Q: What are the two sequences?

A: The target is an MmcB-related DNA repair protein from Alphaproteobacteria: MGYAPLAEVTLPNGRRADLMALGRKGDIIIVEVKSGLEDFRIDRKWPDYAPYCDGFYFAVAPYFPEGILPDEPGLIVADAFGGAVIREAPVAPLAPARRKALTLAFARLGAMRAAGVKADTL

The starting design is an 87-residue minibinder: DEEEELTEEELLEEYEELARRPSRPPSKREAVAAVAAILAARGADGGGGADFVYDEEYGVYVSRSFAARFRRYRRRRERFRRRRRRR

Co-folded model of the target and the binder:
Amino acid sequence: MGYAPLAEVTLPNGRRADLMALGRKGDIIIVEVKSGLEDFRIDRKWPDYAPYCDGFYFAVAPYFPEGILPDEPGLIVADAFGGAVIREAPVAPLAPARRKALTLAFARLGAMRAAGVKADTL
Amino acid sequence: DEEEELTEEELLEEYEELARRPSRPPSKREAVAAVAAILAARGADGGGGADFVYDEEYGVYVSRSFAARFRRYRRRRERFRRRRRRR
Repeated sequence: MGYAPLAEVTLPNGRRADLMALGRKGDIIIVEVKSGLEDFRIDRKWPDYAPYCDGFYFAVAPYFPEGILPDEPGLIVADAFGGAVIREAPVAPLAPARRKALTLAFARLGAMRAAGVKADTL
Repeated sequence: DEEEELTEEELLEEYEELARRPSRPPSKREAVAAVAAILAARGADGGGGADFVYDEEYGVYVSRSFAARFRRYRRRRERFRRRRRRR
């Protein structure tokens, strides 16, 4: 079992992450998904996710023009059947206190959704 | 040397040509769900789990169900770029 994902997570700074996922070793990643022509524009606010994850990735559809994306983030190419990790995100470890708080908030949000409680804010 | 880089307009034309969009594209929600499933299947070490294989031609880990499709996508894009460079 790999990363445990939550979709459409509103972060404390007001940004909404497409995906936030927690790994078995406590690492936290955020993924911004670029899937259609409406996503062709560069999201220049992607650094705003850095305080809330150890690594940040873009995930794109096949043939999406990867050259318009910044080079620093990780990169995943995916379709409905699977994906490839083209580039691993550089790791910027969260401070221990922040990791603890985010992990607790992630667990609470996941539990609320599993119980059928409508929630999207960490 | 910077002449290797494609403009945004050229990249858009490439995407429109290669993706061939005869039907409605998937919604953002559908795309997010697909990526979530990939992350859930990824092995603990990020690249070497049972559901992923290493593609030696491209030097990346690819989910087993995607391996052949990934190569097809990459090769088609390479062919398209070679043709455009010759025009």

Q: Where do they meet?

A: The binder's first helix lies against target Leu37, Phe40 and Tyr63, and its second covers target Leu19 and Val33. A binder strand pairs with the target around Gly83, and the third helix faces target Glu66 and Asp79. No binder here has been made or tested; all structures and binding effects are computed.

Q: Up, down or flat: how is binding affected by leucine in place of binder Glu8 and valine in place of Ala31?

A: Up, in the prediction, making this the running best. Leu8 meets target Ile68, whereas glutamate lay on target Phe40. Val31 rests against target Val33, which alanine only grazed. Both swaps plausibly suit these greasy surfaces.

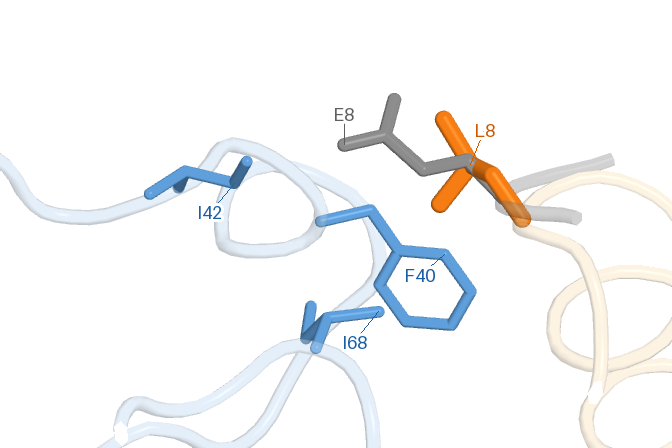
Leucine in place of Glu8 near target Phe40 and Ile68, with the old side chain gray, the new orange and the target blue. Dashes in these pictures mark polar contacts in a single prediction; the text goes by what most predictions agree on, which may be fewer bonds.

Q: Do serine in place of Leu12, glutamate in place of Leu18, methionine in place of Leu39 and lysine in place of Arg69 do anything to binding?

A: Not really; they are predicted to be neutral and are not kept. Each retains its old contacts, including Lys69's salt bridge to target Asp79, and Met39 adds packing against target Tyr3.

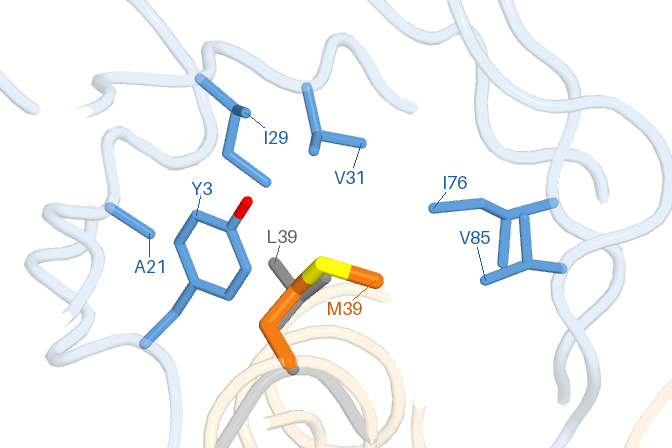
Methionine in place of Leu39, near target Tyr3 and Ile29.

Q: Does the binder attach better with isoleucine in place of Val35, asparagine in place of Ile38 and methionine in place of Ser65?

A: No, it is predicted to attach far less well. Met65 loses serine's hydrogen bond to the target Phe81 backbone. Polar Asn38 shifts from target Gly83 to Gly82, and Ile35 adds bulk beside target Leu19. Any of these could be responsible.

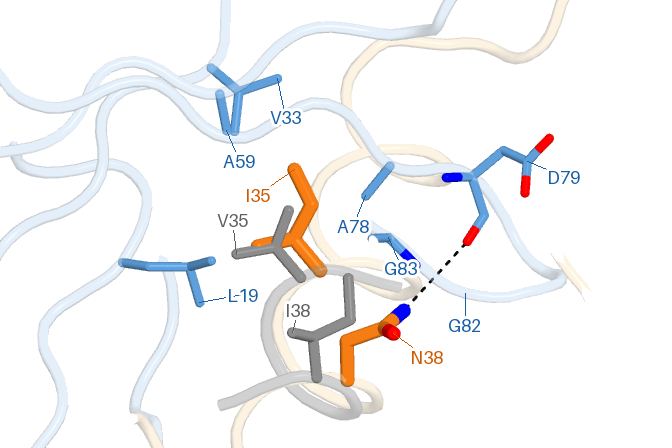
Isoleucine in place of Val35 and asparagine in place of Ile38, near target Leu19, Val33 and Gly82.

Q: Is a design with serine in place of Ala19, arginine in place of Lys28, alanine in place of Val35 and methionine in place of Ser63 worse than the running best?

A: No, it is predicted to be better and takes over. Arg28 bridges to target Asp18 and Asp39, where lysine reached only Asp18. Met63 keeps the backbone pairing with target Gly83 and packs against it. Ser19 and Ala35 make little contact. The extra salt bridge may help, but no swap is isolated.

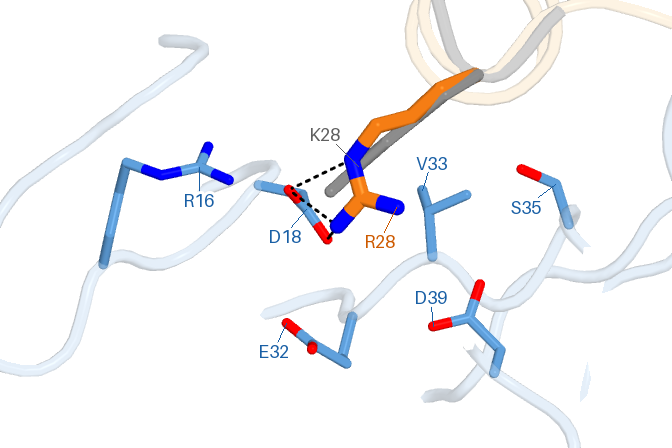
Arginine in place of Lys28, near target Asp18 and Asp39.

Q: Do phenylalanine in place of Tyr15, glutamate in place of Val32 and glycine in place of Asp45 strengthen, weaken or preserve binding?

A: They preserve it, by this estimate, so the running best stands. Phe15 loses the hydrogen bond to the target Ser35 backbone but stays against target Leu37 and Phe40. Glu32 gains target Leu19, though it approaches like charges on target Glu8 and Asp18. Position 45 stays clear.

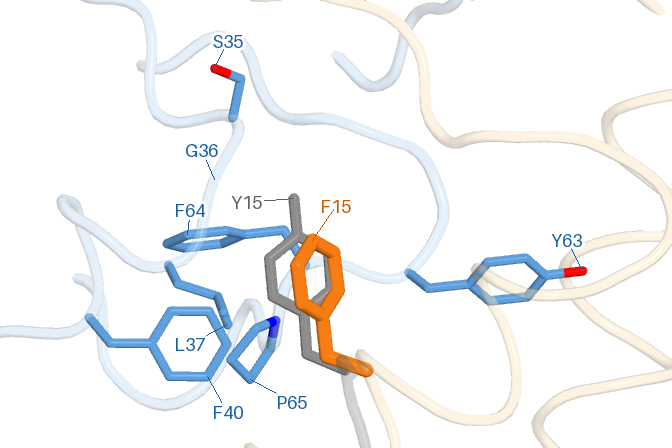
Phenylalanine in place of Tyr15, near target Ser35, Leu37 and Phe40.

Q: Up, down or flat for isoleucine in place of both Leu11 and Leu12, methionine in place of Phe70 and aspartate in place of Tyr73?

A: Sharply down, as modelled. Tyr73 covered target Pro62 and hydrogen-bonded to target Asp79; aspartate loses both and probably repels Asp79. Met70 loosens the contact with target Ile86. The isoleucines' added packing does not compensate.

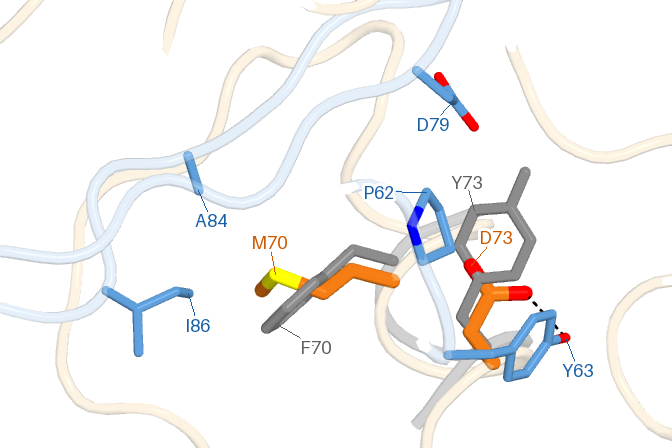
Aspartate in place of Tyr73 and methionine in place of Phe70, near target Asp79 and Ile86.

Q: Does anything change with lysine in place of Leu11, histidine in place of Glu16, aspartate in place of Glu30 and phenylalanine in place of Tyr61?

A: Not really; predicted binding holds steady, and none is kept. Lys11 still meets target Pro65, Asp30 still meets target Ala80, and the other two remain peripheral.

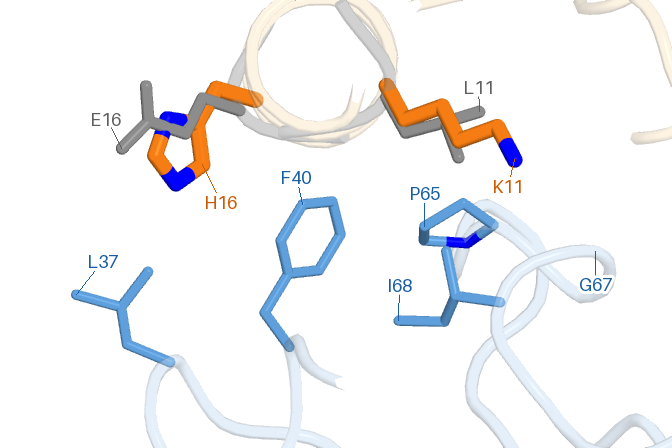
Lysine in place of Leu11 and histidine in place of Glu16, near target Leu37 and Pro65.

Q: Is attachment better with aspartate in place of Ala44 and glycine in place of Asp45?

A: No, it is predicted to be about as before, so neither stays. This loop had no steady contact. Asp44 gains a salt bridge to target Lys25, perhaps too exposed to water to matter.

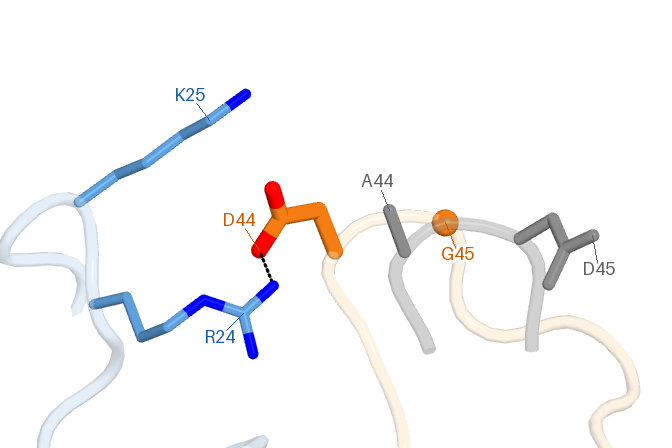
Aspartate in place of Ala44 and glycine in place of Asp45, near target Arg24 and Lys25.

Q: Is binding worse with arginine in place of Ala34 and aspartate in place of Leu39?

A: Yes, far worse in the prediction, which finds no reliable binding arrangement. Ala34 sat against target Gly82, and Leu39 against target Tyr3. Crowding or burying a charge might explain it, but the new contacts are unknown.

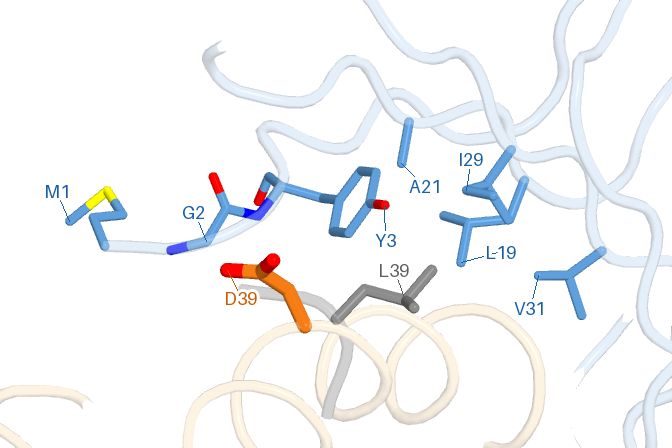
Aspartate in place of Leu39, laid onto the earlier pose near target Tyr3 and Ile29.

Q: What is your estimate for tyrosine in place of Leu11, phenylalanine in place of Arg28 and glutamine in place of Arg77?

A: Weaker binding, by this estimate. Phe28 gives up the salt bridges to target Asp18 and Asp39, and Gln77 trades one with target Glu66 for backbone hydrogen bonds. Tyr11 moves from target Pro65 to Tyr63. Losing positive charge beside these acids is a likely cost.

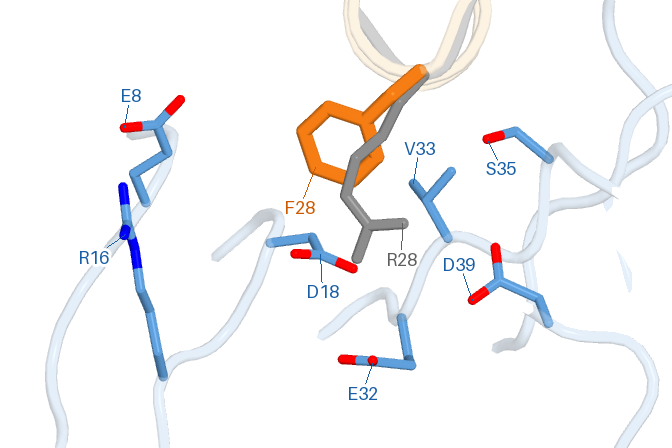
Phenylalanine in place of Arg28, near target Asp18 and Asp39.

Q: Up, down or flat with proline in place of Val60 and leucine in place of Met63?

A: Down, as predicted. Leu63 keeps methionine's contacts, but Pro60 loses target Ile86. Proline, which generally suits strands poorly, is the likelier cause.

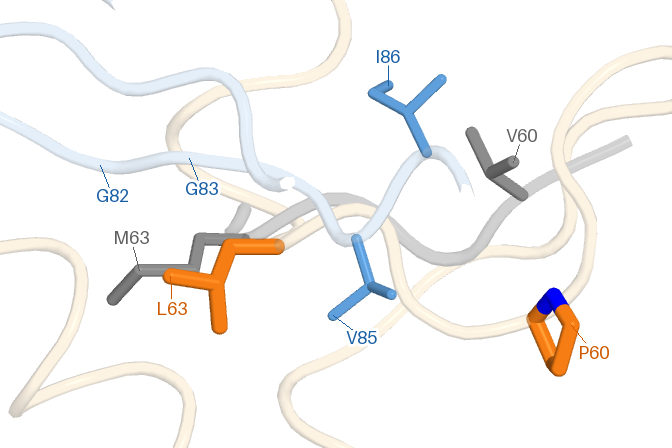
Leucine in place of Met63 and proline in place of Val60, near target Gly83 and Ile86.

Q: Do phenylalanine in place of Tyr15 and glutamate in place of Val32 do anything by themselves?

A: Not really; the pair is computed to be neutral and is set aside. Phe15 again keeps its packing without the hydrogen bond, and Glu32 again reaches target Leu19. The earlier glycine at 45 evidently mattered little.

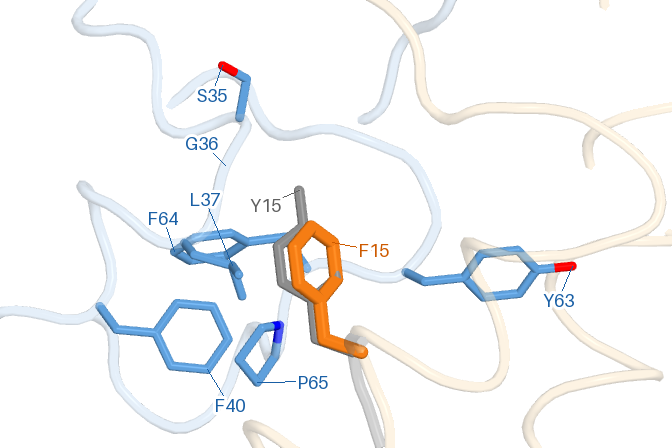
Phenylalanine in place of Tyr15, near target Phe40, Tyr63 and Phe64.

Q: Does it attach better with methionine in place of Leu18, tyrosine in place of Arg28, isoleucine in place of Ala35 and isoleucine in place of Val62?

A: No, far less well, according to the prediction. Tyr28 hydrogen-bonds to target Asp18 but forfeits both salt bridges. Ile35 touches more than alanine did, yet binder Pro26 and Val31 lose contacts, hinting that it props the helix away. Met18 and Ile62 keep their partners.

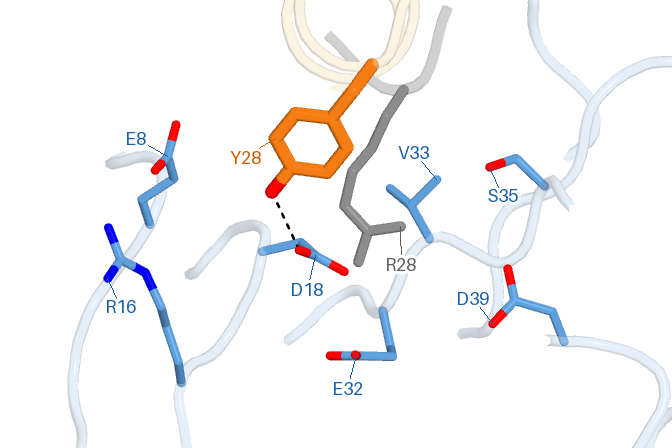
Tyrosine in place of Arg28, near target Glu8, Asp18 and Val33.

Q: Is binding worse with glycine in place of Leu39, valine in place of Ala40, tyrosine in place of Phe66 and glutamine in place of Arg74?

A: Yes, it is predicted to be worse. Gly39 stops packing against target Tyr3, although Val40 gains target Pro5. Tyr66 trades target Val77 and Ala78 for Phe81 and a hydrogen bond to Asp79. Salt bridges from binder positions 69 and 74 disappear.

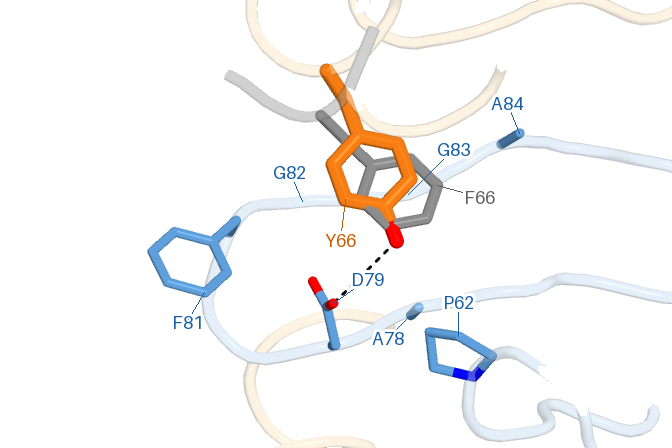
Tyrosine in place of Phe66, near target Ala78, Asp79 and Phe81.

Q: Do glutamate in place of Leu12, proline in place of Ser23 and glutamate in place of Val32 strengthen, weaken or preserve binding?

A: They strengthen it, by this estimate, giving a new running best. Glu12 adds target Leu37 to Phe40. Pro23 makes no steady contact but might stiffen its loop. Glu32 gains target Leu19 while still facing like charges, as in two neutral designs. The contacts don't clearly explain the gain.

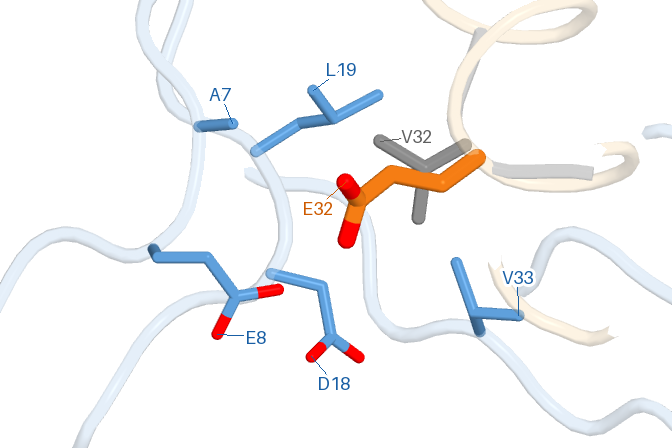
Glutamate in place of Val32, near target Glu8, Asp18 and Leu19.

Q: Up, down or flat for phenylalanine in place of Tyr15, alanine in place of Ile38 and valine in place of Arg76?

A: Far down in the prediction, and the binder shifts position. Phe15 loses all of tyrosine's contacts, Ala38 still touches target Gly83, and Val76 loses a glancing contact with target Tyr63. Phenylalanine was tolerated earlier, so the other swaps or the combination may be responsible.

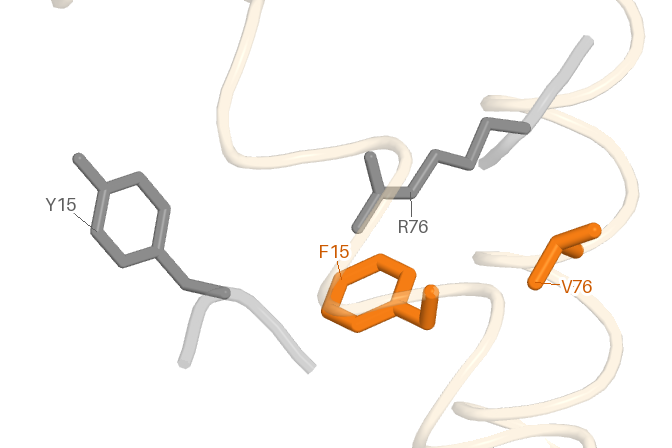
Phenylalanine in place of Tyr15 and valine in place of Arg76, with the old binder laid onto the new pose and no target residue close enough to draw.

Q: Which design is best overall?

A: The one carrying Leu8, Glu12, Ser19, Pro23, Arg28, Val31, Glu32, Ala35 and Met63. It is predicted to bind far better than the start, with a confidently modelled interface: DEEEELTLEELEEEYEELSRRPPRPPSRREVEAAAAAILAARGADGGGGADFVYDEEYGVYVMRSFAARFRRYRRRRERFRRRRRRR

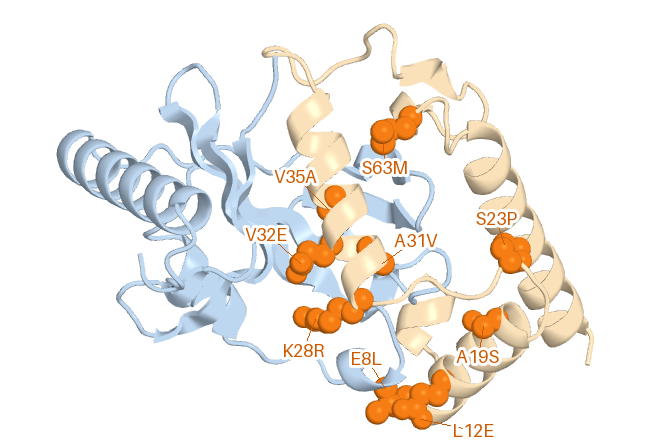
The final complex, with the target pale blue, the binder pale orange and changed side chains as orange spheres.

Q: What does this target want from a binder?

A: The predictions favor aromatic rings at binder positions 15, 66, 70 and 73, covering the target around Phe40, Val77, Ile86 and Pro62. They favor nonpolar side chains at 8, 31, 38, 39 and 60, small ones at 34 and 35, and backbone pairing from 63 to target Gly83. Positive charges suit binder 28, 69, 74 and 77, facing target Asp18, Asp79 and Glu66.

Because the swaps come in groups, the cautions are inferences: avoid aromatics at binder 28, isoleucine at 35, shrinking Ile38 or Leu39, aspartate at 39 or 73, and proline at 60.